Biochemist: Which surface does the binder cover? The target is a PepSY domain-containing protein from Reinekea: MSRMASMLLISALWLSAIPMANAAVHPCTKEALPLTSEKSVVKAIECIYQGRVAKVERKDGYYRLRVVTPDGRIRNVDVDPKTGQPLK

The starting minibinder is: SEEEREKMRKFKKIVRNIIEFLKEELENTKLSEESIEAYNELIKLAEDFLEGKMSAKEFIKELREMIEKNRDKIDAESLKFALERLEKVANA

Modelled complex:
Amino acid sequence: MSRMASMLLISALWLSAIPMANAAVHPCTKEALPLTSEKSVVKAIECIYQGRVAKVERKDGYYRLRVVTPDGRIRNVDVDPKTGQPLK
Amino acid sequence: SEEEREKMRKFKKIVRNIIEFLKEELENTKLSEESIEAYNELIKLAEDFLEGKMSAKEFIKELREMIEKNRDKIDAESLKFALERLEKVANA
């Protein structure tokens, strides 16, 4: 009842914590990764750049976005939907 | 006033960023002659503004009209969003 029961409880908590800590989320939007829709990719990039996405193009394995930032810069950004991050 | 000078400085910064974008678009080797002409007209307009040849209000009006006139030849949506940034600065 003593030490063996305590070690089993600790081990169970560690196993449970691993699955609950495993959900990867986008650091800006907090959406689950991978991003699965064009809208989610747009939201992720608008969050990162604090901007507006003017164009979206689905490529083979990534998205190409054109984003307008608050200072009026217009940038092309290639985005990996698995991470929701710019590829460069 | 100081506030008005700061607004003009921010406005001109955005205009210079727009010119940079327009010049980058001209580097695209797949542009039609009509698109090249449209982008050059936009650059000329923005440069004329920076040279003091028109007011910010007149520039916004001319830019909007030129974007609409050339919508099928340029990246009109990106330029409309940049125009919105100019309008926010002008109205702040």

Structural biologist: It covers a patch of strands and adjoining loops, where the target's Ala54, Val68 and Ile74 lie among its charged Arg52, Arg66, Asp71 and Arg73. The binder faces them with helices 1 and 4 and a loop. Every structure and change in binding here is a computational prediction, not an observation.

Biochemist: In helix 4, the binder's Glu84 forms a salt bridge with the target's Arg52. What does p.Glu84Gln do?

Structural biologist: It scores level with the starting design, which remains the current lead. Gln84 hydrogen-bonds to Arg52, and that neutral contact apparently substitutes for the charge pair.

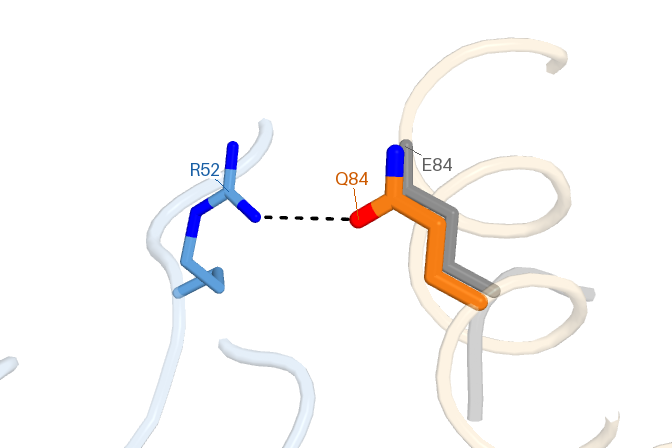
The p.Glu84Gln mutation beside the target's Arg52, with the old side chain gray, the new one orange and target residues blue. In every panel, a dashed line is a polar contact in that particular model; the discussion ignores those that don't recur across predictions.

Biochemist: In helix 1, Ile14 rests against the target's Asp71, and Glu25 pairs with its Arg66. What about p.Ile14His/p.Glu25Gln?

Structural biologist: That variant scores far below the current lead. His14 hydrogen-bonds to the target's backbone at Pro70 and Asp71, and the binder's Arg85 adds backbone bonds too, but Gln25 hardly reaches Arg66. Losing that salt bridge may outweigh the gains, though either mutation could be responsible.

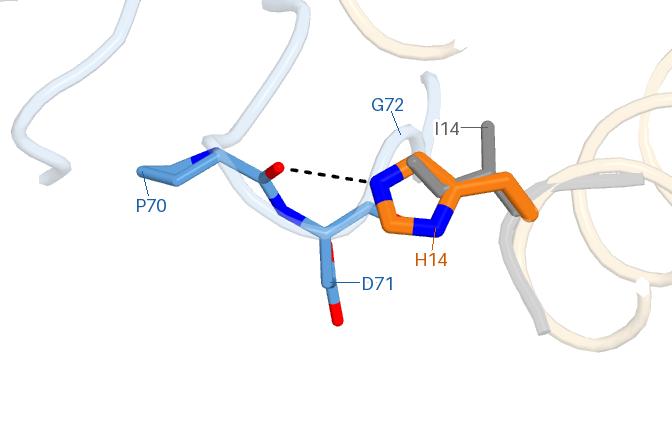
The p.Ile14His mutation with the target's Pro70, Asp71 and Gly72.

Biochemist: The binder's loop residue Asp75 also pairs with Arg66, while Ala82 in helix 4 grazes the target's Val68, Gly72 and Ile74. How does p.Asp75Gln/p.Ala82Gly fare?

Structural biologist: It is predicted to be severely damaging. The binder cannot be placed reliably, so there are no new contacts to read. Glutamine removes a charge and glycine can loosen a helix; this variant cannot separate those effects.

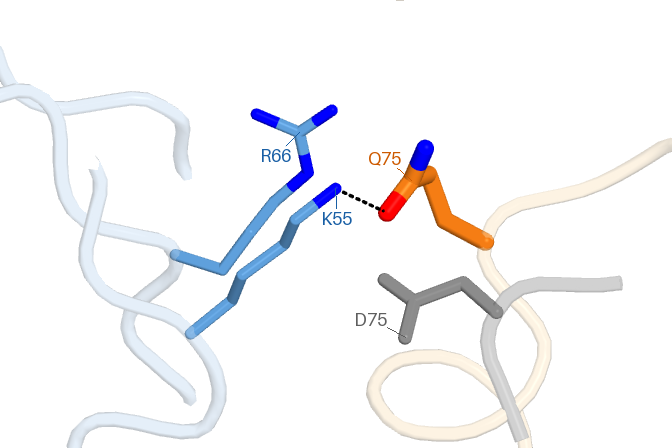
The p.Asp75Gln mutation with the target's Lys55 and Arg66.

Biochemist: And p.Phe21Tyr/p.Glu25Phe? Phe21 in helix 1 lies against the target's Arg66 and Ile74, near Glu25's salt bridge.

Structural biologist: The pair scores below the current lead. Tyr21 keeps Ile74 but loses Arg66, which Phe25 only brushes, although Asp75 now nestles against it. Helix 1's weaker modelled hold on that arginine is a plausible cause.

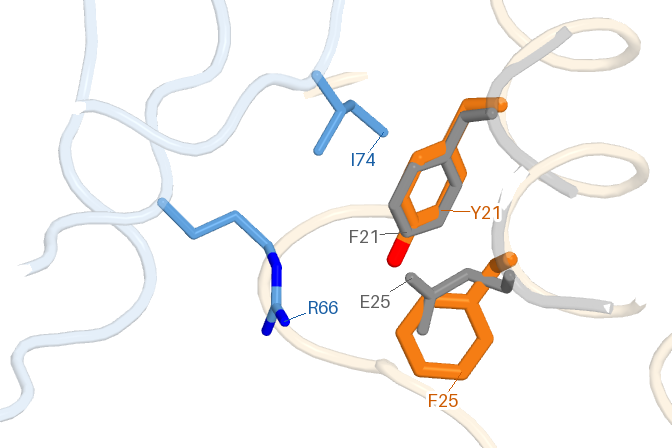
The p.Phe21Tyr/p.Glu25Phe mutations with the target's Arg66 and Ile74.

Biochemist: Lys13 in helix 1 sits near a like charge, the target's Arg73. What if it changes along with Glu25, Arg66's partner, in p.Lys13Arg/p.Glu25Leu?

Structural biologist: This falls far below the current lead, with no dependable bound arrangement. Arginine keeps the positive charge, whereas leucine cannot form a salt bridge, so I suspect position 25.

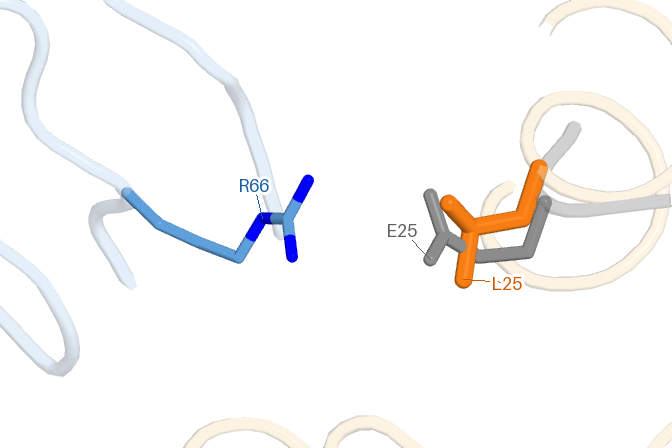
The p.Glu25Leu mutation beside the target's Arg66.

Biochemist: What does p.Asp75Gln do alone, replacing the loop's partner for Arg66?

Structural biologist: It is predicted to be highly damaging, and again the binder's placement is uncertain. This mutation therefore suffices without Gly82. The likely reason is that Arg66 needs a short, negatively charged side chain here.

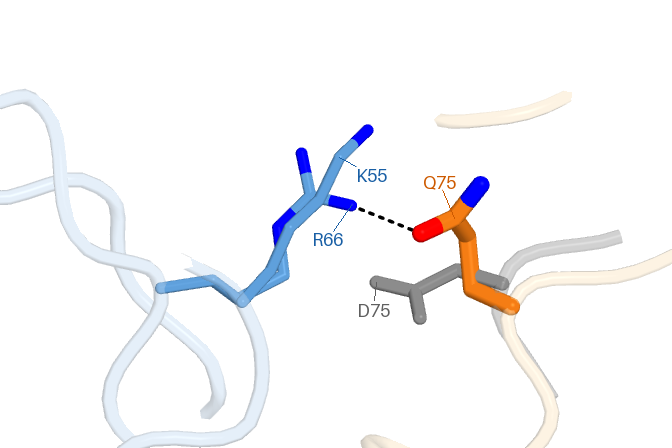
The lone p.Asp75Gln mutation with the target's Lys55 and Arg66.

Biochemist: Phe81 in helix 4 covers the target's Arg52, Val53, Ala54 and Val68. What happens with p.Phe81Ile?

Structural biologist: It scores above the starting design and becomes the current lead. Ile81 gives up Val53 but keeps the others. Meanwhile, the binder's Asp75 gains a salt bridge to the target's Lys55, and Arg85 hydrogen-bonds to the backbone of Val68 and Thr69. The smaller hydrophobic side chain may let the helix settle better against the strands.

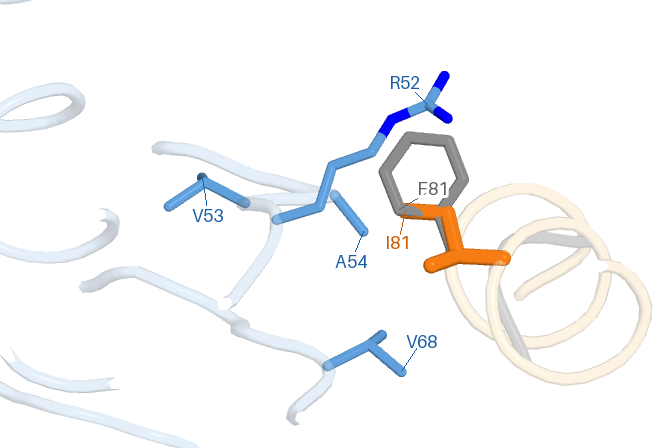
The p.Phe81Ile mutation with the target's Arg52, Val53, Ala54 and Val68.

Biochemist: Asn17 in helix 1 hydrogen-bonds to the target's Asp71 backbone and leans on Arg73, while Glu84 pairs with Arg52. How about p.Asn17Ser/p.Glu84Asp?

Structural biologist: Together they score far below the current lead. Ser17 still touches Arg73 but loses the hydrogen bond, and Asp84 scarcely meets Arg52, although Ile14 picks up the target's Gly72. Both replacements are shorter, so lost reach at either position could explain it.

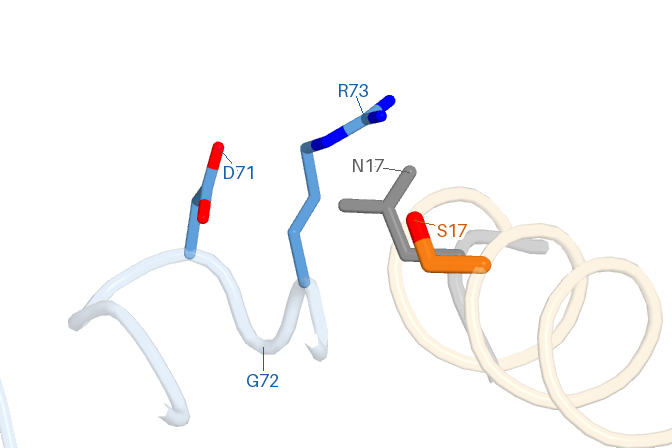
The p.Asn17Ser mutation with the target's Asp71, Gly72 and Arg73.

Biochemist: In helix 4, Ser78 contacts the target's Ile74, and Arg85 has those backbone bonds and touches Pro70. What comes of p.Ser78Ala/p.Arg85Tyr?

Structural biologist: The pair is predicted to be advantageous and joins Ile81 in the current lead. Ala78 stays against Ile74, while Tyr85 trades the hydrogen bonds for packing across Val68, Thr69 and Pro70. Asn17 gains Gly72, though the binder's Glu20 loses its salt bridge to Arg73 and Asp75 its packing against Lys55. Alanine favors helices and a ring suits this largely nonpolar patch, so either could contribute.

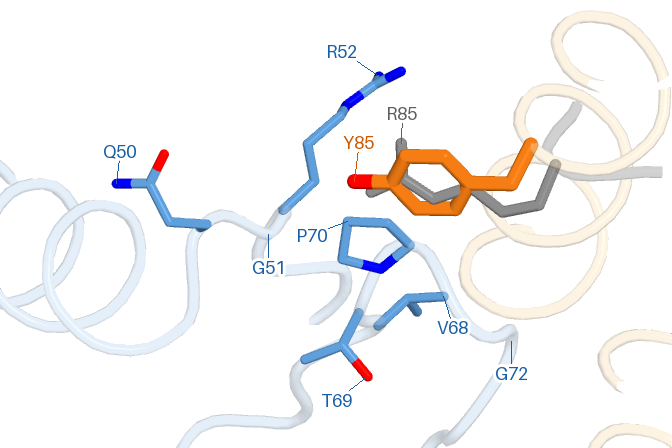
The p.Arg85Tyr mutation with target residues including Val68, Thr69 and Pro70.

Biochemist: Ile18 in helix 1 just skims the target's Gly72. Does p.Ile18Val matter?

Structural biologist: It is predicted to be tolerated, and the current lead stands. Val18 makes the same glancing contact, so the missing methyl group probably contributes little.

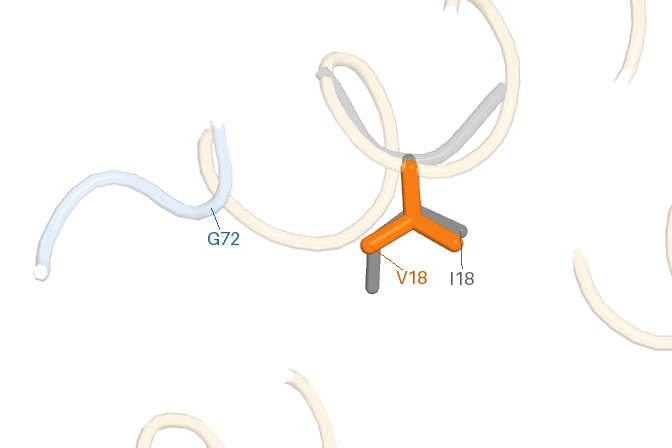
The p.Ile18Val mutation near the target's Gly72.

Biochemist: Ala56 in the binder's helix 3 has no lasting target contact. What about p.Ala56Pro?

Structural biologist: It scores about the same as the current lead. Pro56 also stays clear of the target. Proline often disrupts helices, but may fit here because it sits near this helix's start.

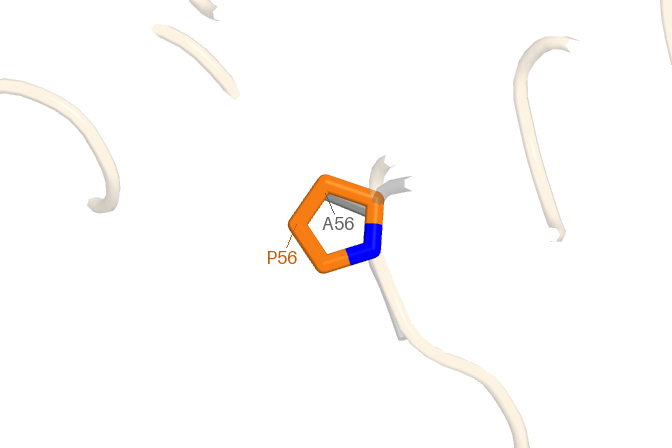
The p.Ala56Pro mutation, with no target residue close enough to draw.

Biochemist: In helix 4, Glu77 now only grazes the target's Ala54, and Leu86 has no consistent contact. How does p.Glu77Asp/p.Leu86Met compare?

Structural biologist: It is predicted to be tolerated, without displacing the current lead. Asp77 remains marginal and Met86 stays off the interface, as might be expected for conservative swaps at the periphery.

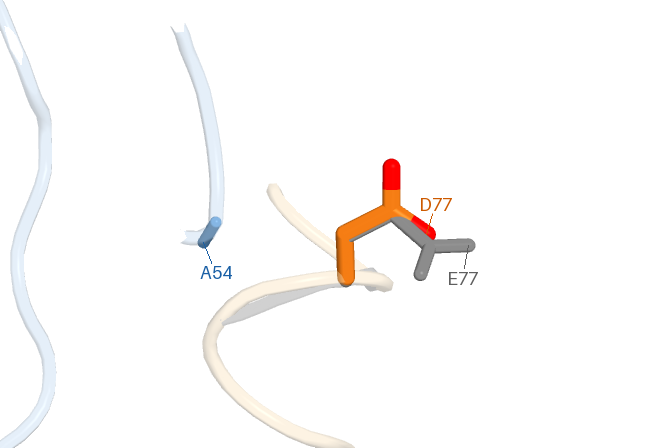
The p.Glu77Asp mutation near the target's Ala54.

Biochemist: And p.Glu65Arg, reversing a helix 3 charge that has no stable partner on the target?

Structural biologist: The variant scores on a par with the current lead. Arg65 finds no partner either, presumably being too distant for its charge to matter.

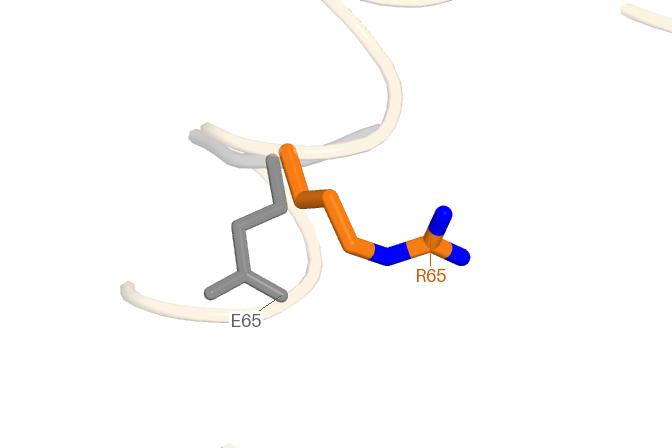
The p.Glu65Arg mutation, with no target residue within drawing range.

Biochemist: Lys13 now lightly touches the target's Asp71, and Glu84 still pairs with Arg52. What does p.Lys13Arg/p.Glu84Asp give?

Structural biologist: No appreciable predicted change, so the current lead holds. Arg13 remains marginal, and this time Asp84 keeps the salt bridge. That points toward Ser17 as the earlier problem, though the surrounding design has changed since.

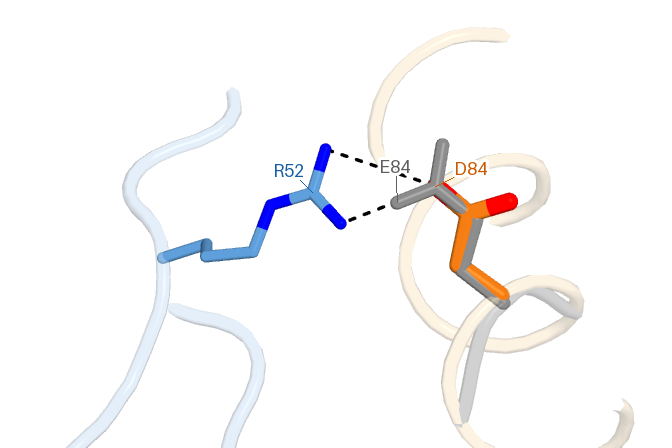
The p.Glu84Asp mutation beside the target's Arg52.

Biochemist: Asn17 bonds to the Asp71 backbone and contacts Gly72 and Arg73; Asp75 pairs with Arg66. What about p.Asn17Leu/p.Asp75Gln?

Structural biologist: It is predicted to be strongly damaging. Leu17 retains only Arg73, Ile14 leaves Asp71, and Gln75 meets Arg66 with a hydrogen bond and packing instead of a salt bridge. Glu20 regains Arg73, and Ala78 and Tyr85 add contacts, evidently without compensating. Since Gln75 alone scores so poorly on the starting design, Leu17's share is unclear.

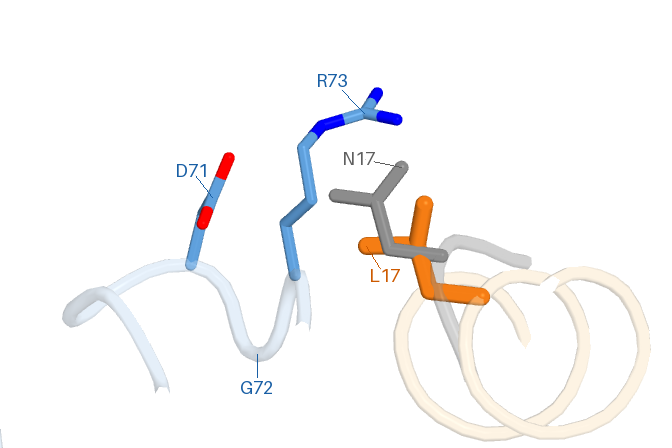
The p.Asn17Leu mutation with the target's Asp71, Gly72 and Arg73.

Biochemist: Ala82 sits at the edge of contact with the target's Val68 and Ile74, near Glu84's salt bridge to Arg52. How does p.Ala82Phe/p.Glu84Trp fare?

Structural biologist: It scores far below the current lead. Phe82 presses against Val68, Gly72 and Ile74, and Trp84 lies on Arg52 without a charge pair. Glu20 and Tyr85 gain polar contacts, but Phe21 loses Arg66 and Ala78 loses Ile74. The added bulk may shift the binder, though neither ring can be singled out.

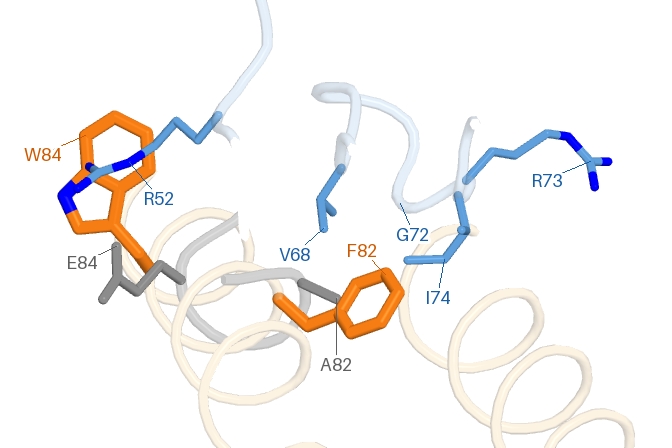
The p.Ala82Phe/p.Glu84Trp mutations with the target's Arg52, Val68, Gly72, Arg73 and Ile74.

Biochemist: What about p.Lys13Arg alone, where the lysine just brushes Asp71?

Structural biologist: It is predicted to be tolerated, leaving the current lead in place. Arg13 makes the same faint contact. This supports Leu25 as the cause of the earlier drop, although that variant has a different parent.

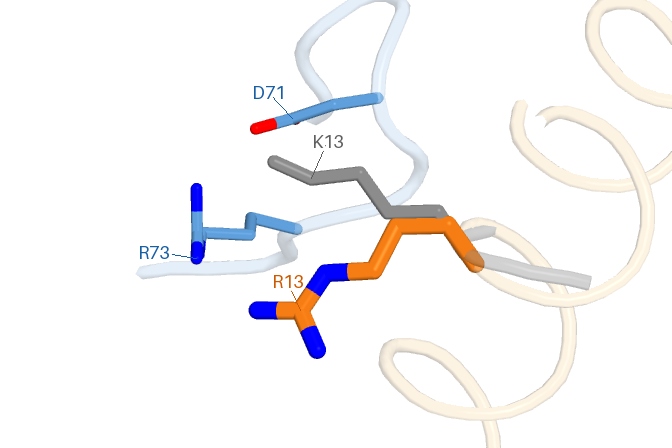
The p.Lys13Arg mutation with the target's Asp71 and Arg73.

Biochemist: Which design is best overall?

Structural biologist: The one carrying p.Ser78Ala/p.Phe81Ile/p.Arg85Tyr, which scores far above the start and has a confidently predicted interface: SEEEREKMRKFKKIVRNIIEFLKEELENTKLSEESIEAYNELIKLAEDFLEGKMSAKEFIKELREMIEKNRDKIDAEALKIALEYLEKVANA

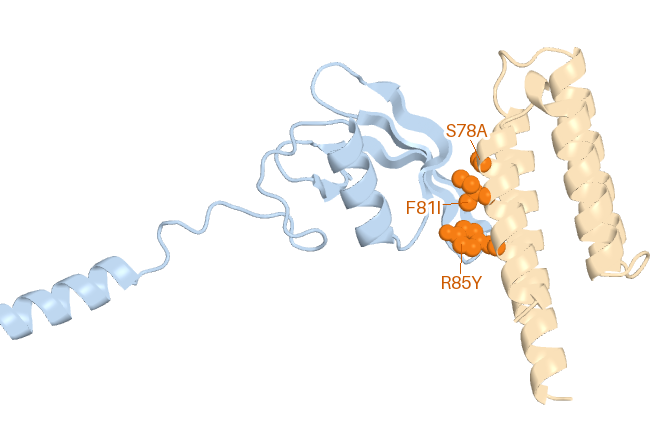
The final complex, with the target pale blue, the binder pale orange and side chains that differ from the start as orange spheres.

Biochemist: So what does this target want from a binder?

Structural biologist: The predictions favor acidic residues around the target's Arg66: the binder's Asp75 most clearly, and probably Glu25, whose replacements all come with another mutation. In helix 1, they favor nonpolar Ile14 against the Asp71–Gly72 turn, Asn17 bonding to its backbone, and Phe21 over Arg66 and Ile74.

In helix 4, they favor isoleucine over phenylalanine at 81, against Arg52, Ala54 and Val68, and the combination of small Ala78 beside Ile74 with aromatic Tyr85 across Val68 to Pro70. Position 84 accepts glutamate, glutamine or, in the final design, aspartate as a polar partner for Arg52. Binder positions 13, 18, 56, 65, 77 and 86 tolerate the swaps tried.

The changes to avoid, by these predictions, are removing the acidic partners of Arg66, probably giving up Asn17's hydrogen bond, and placing large rings at 82 and 84 together.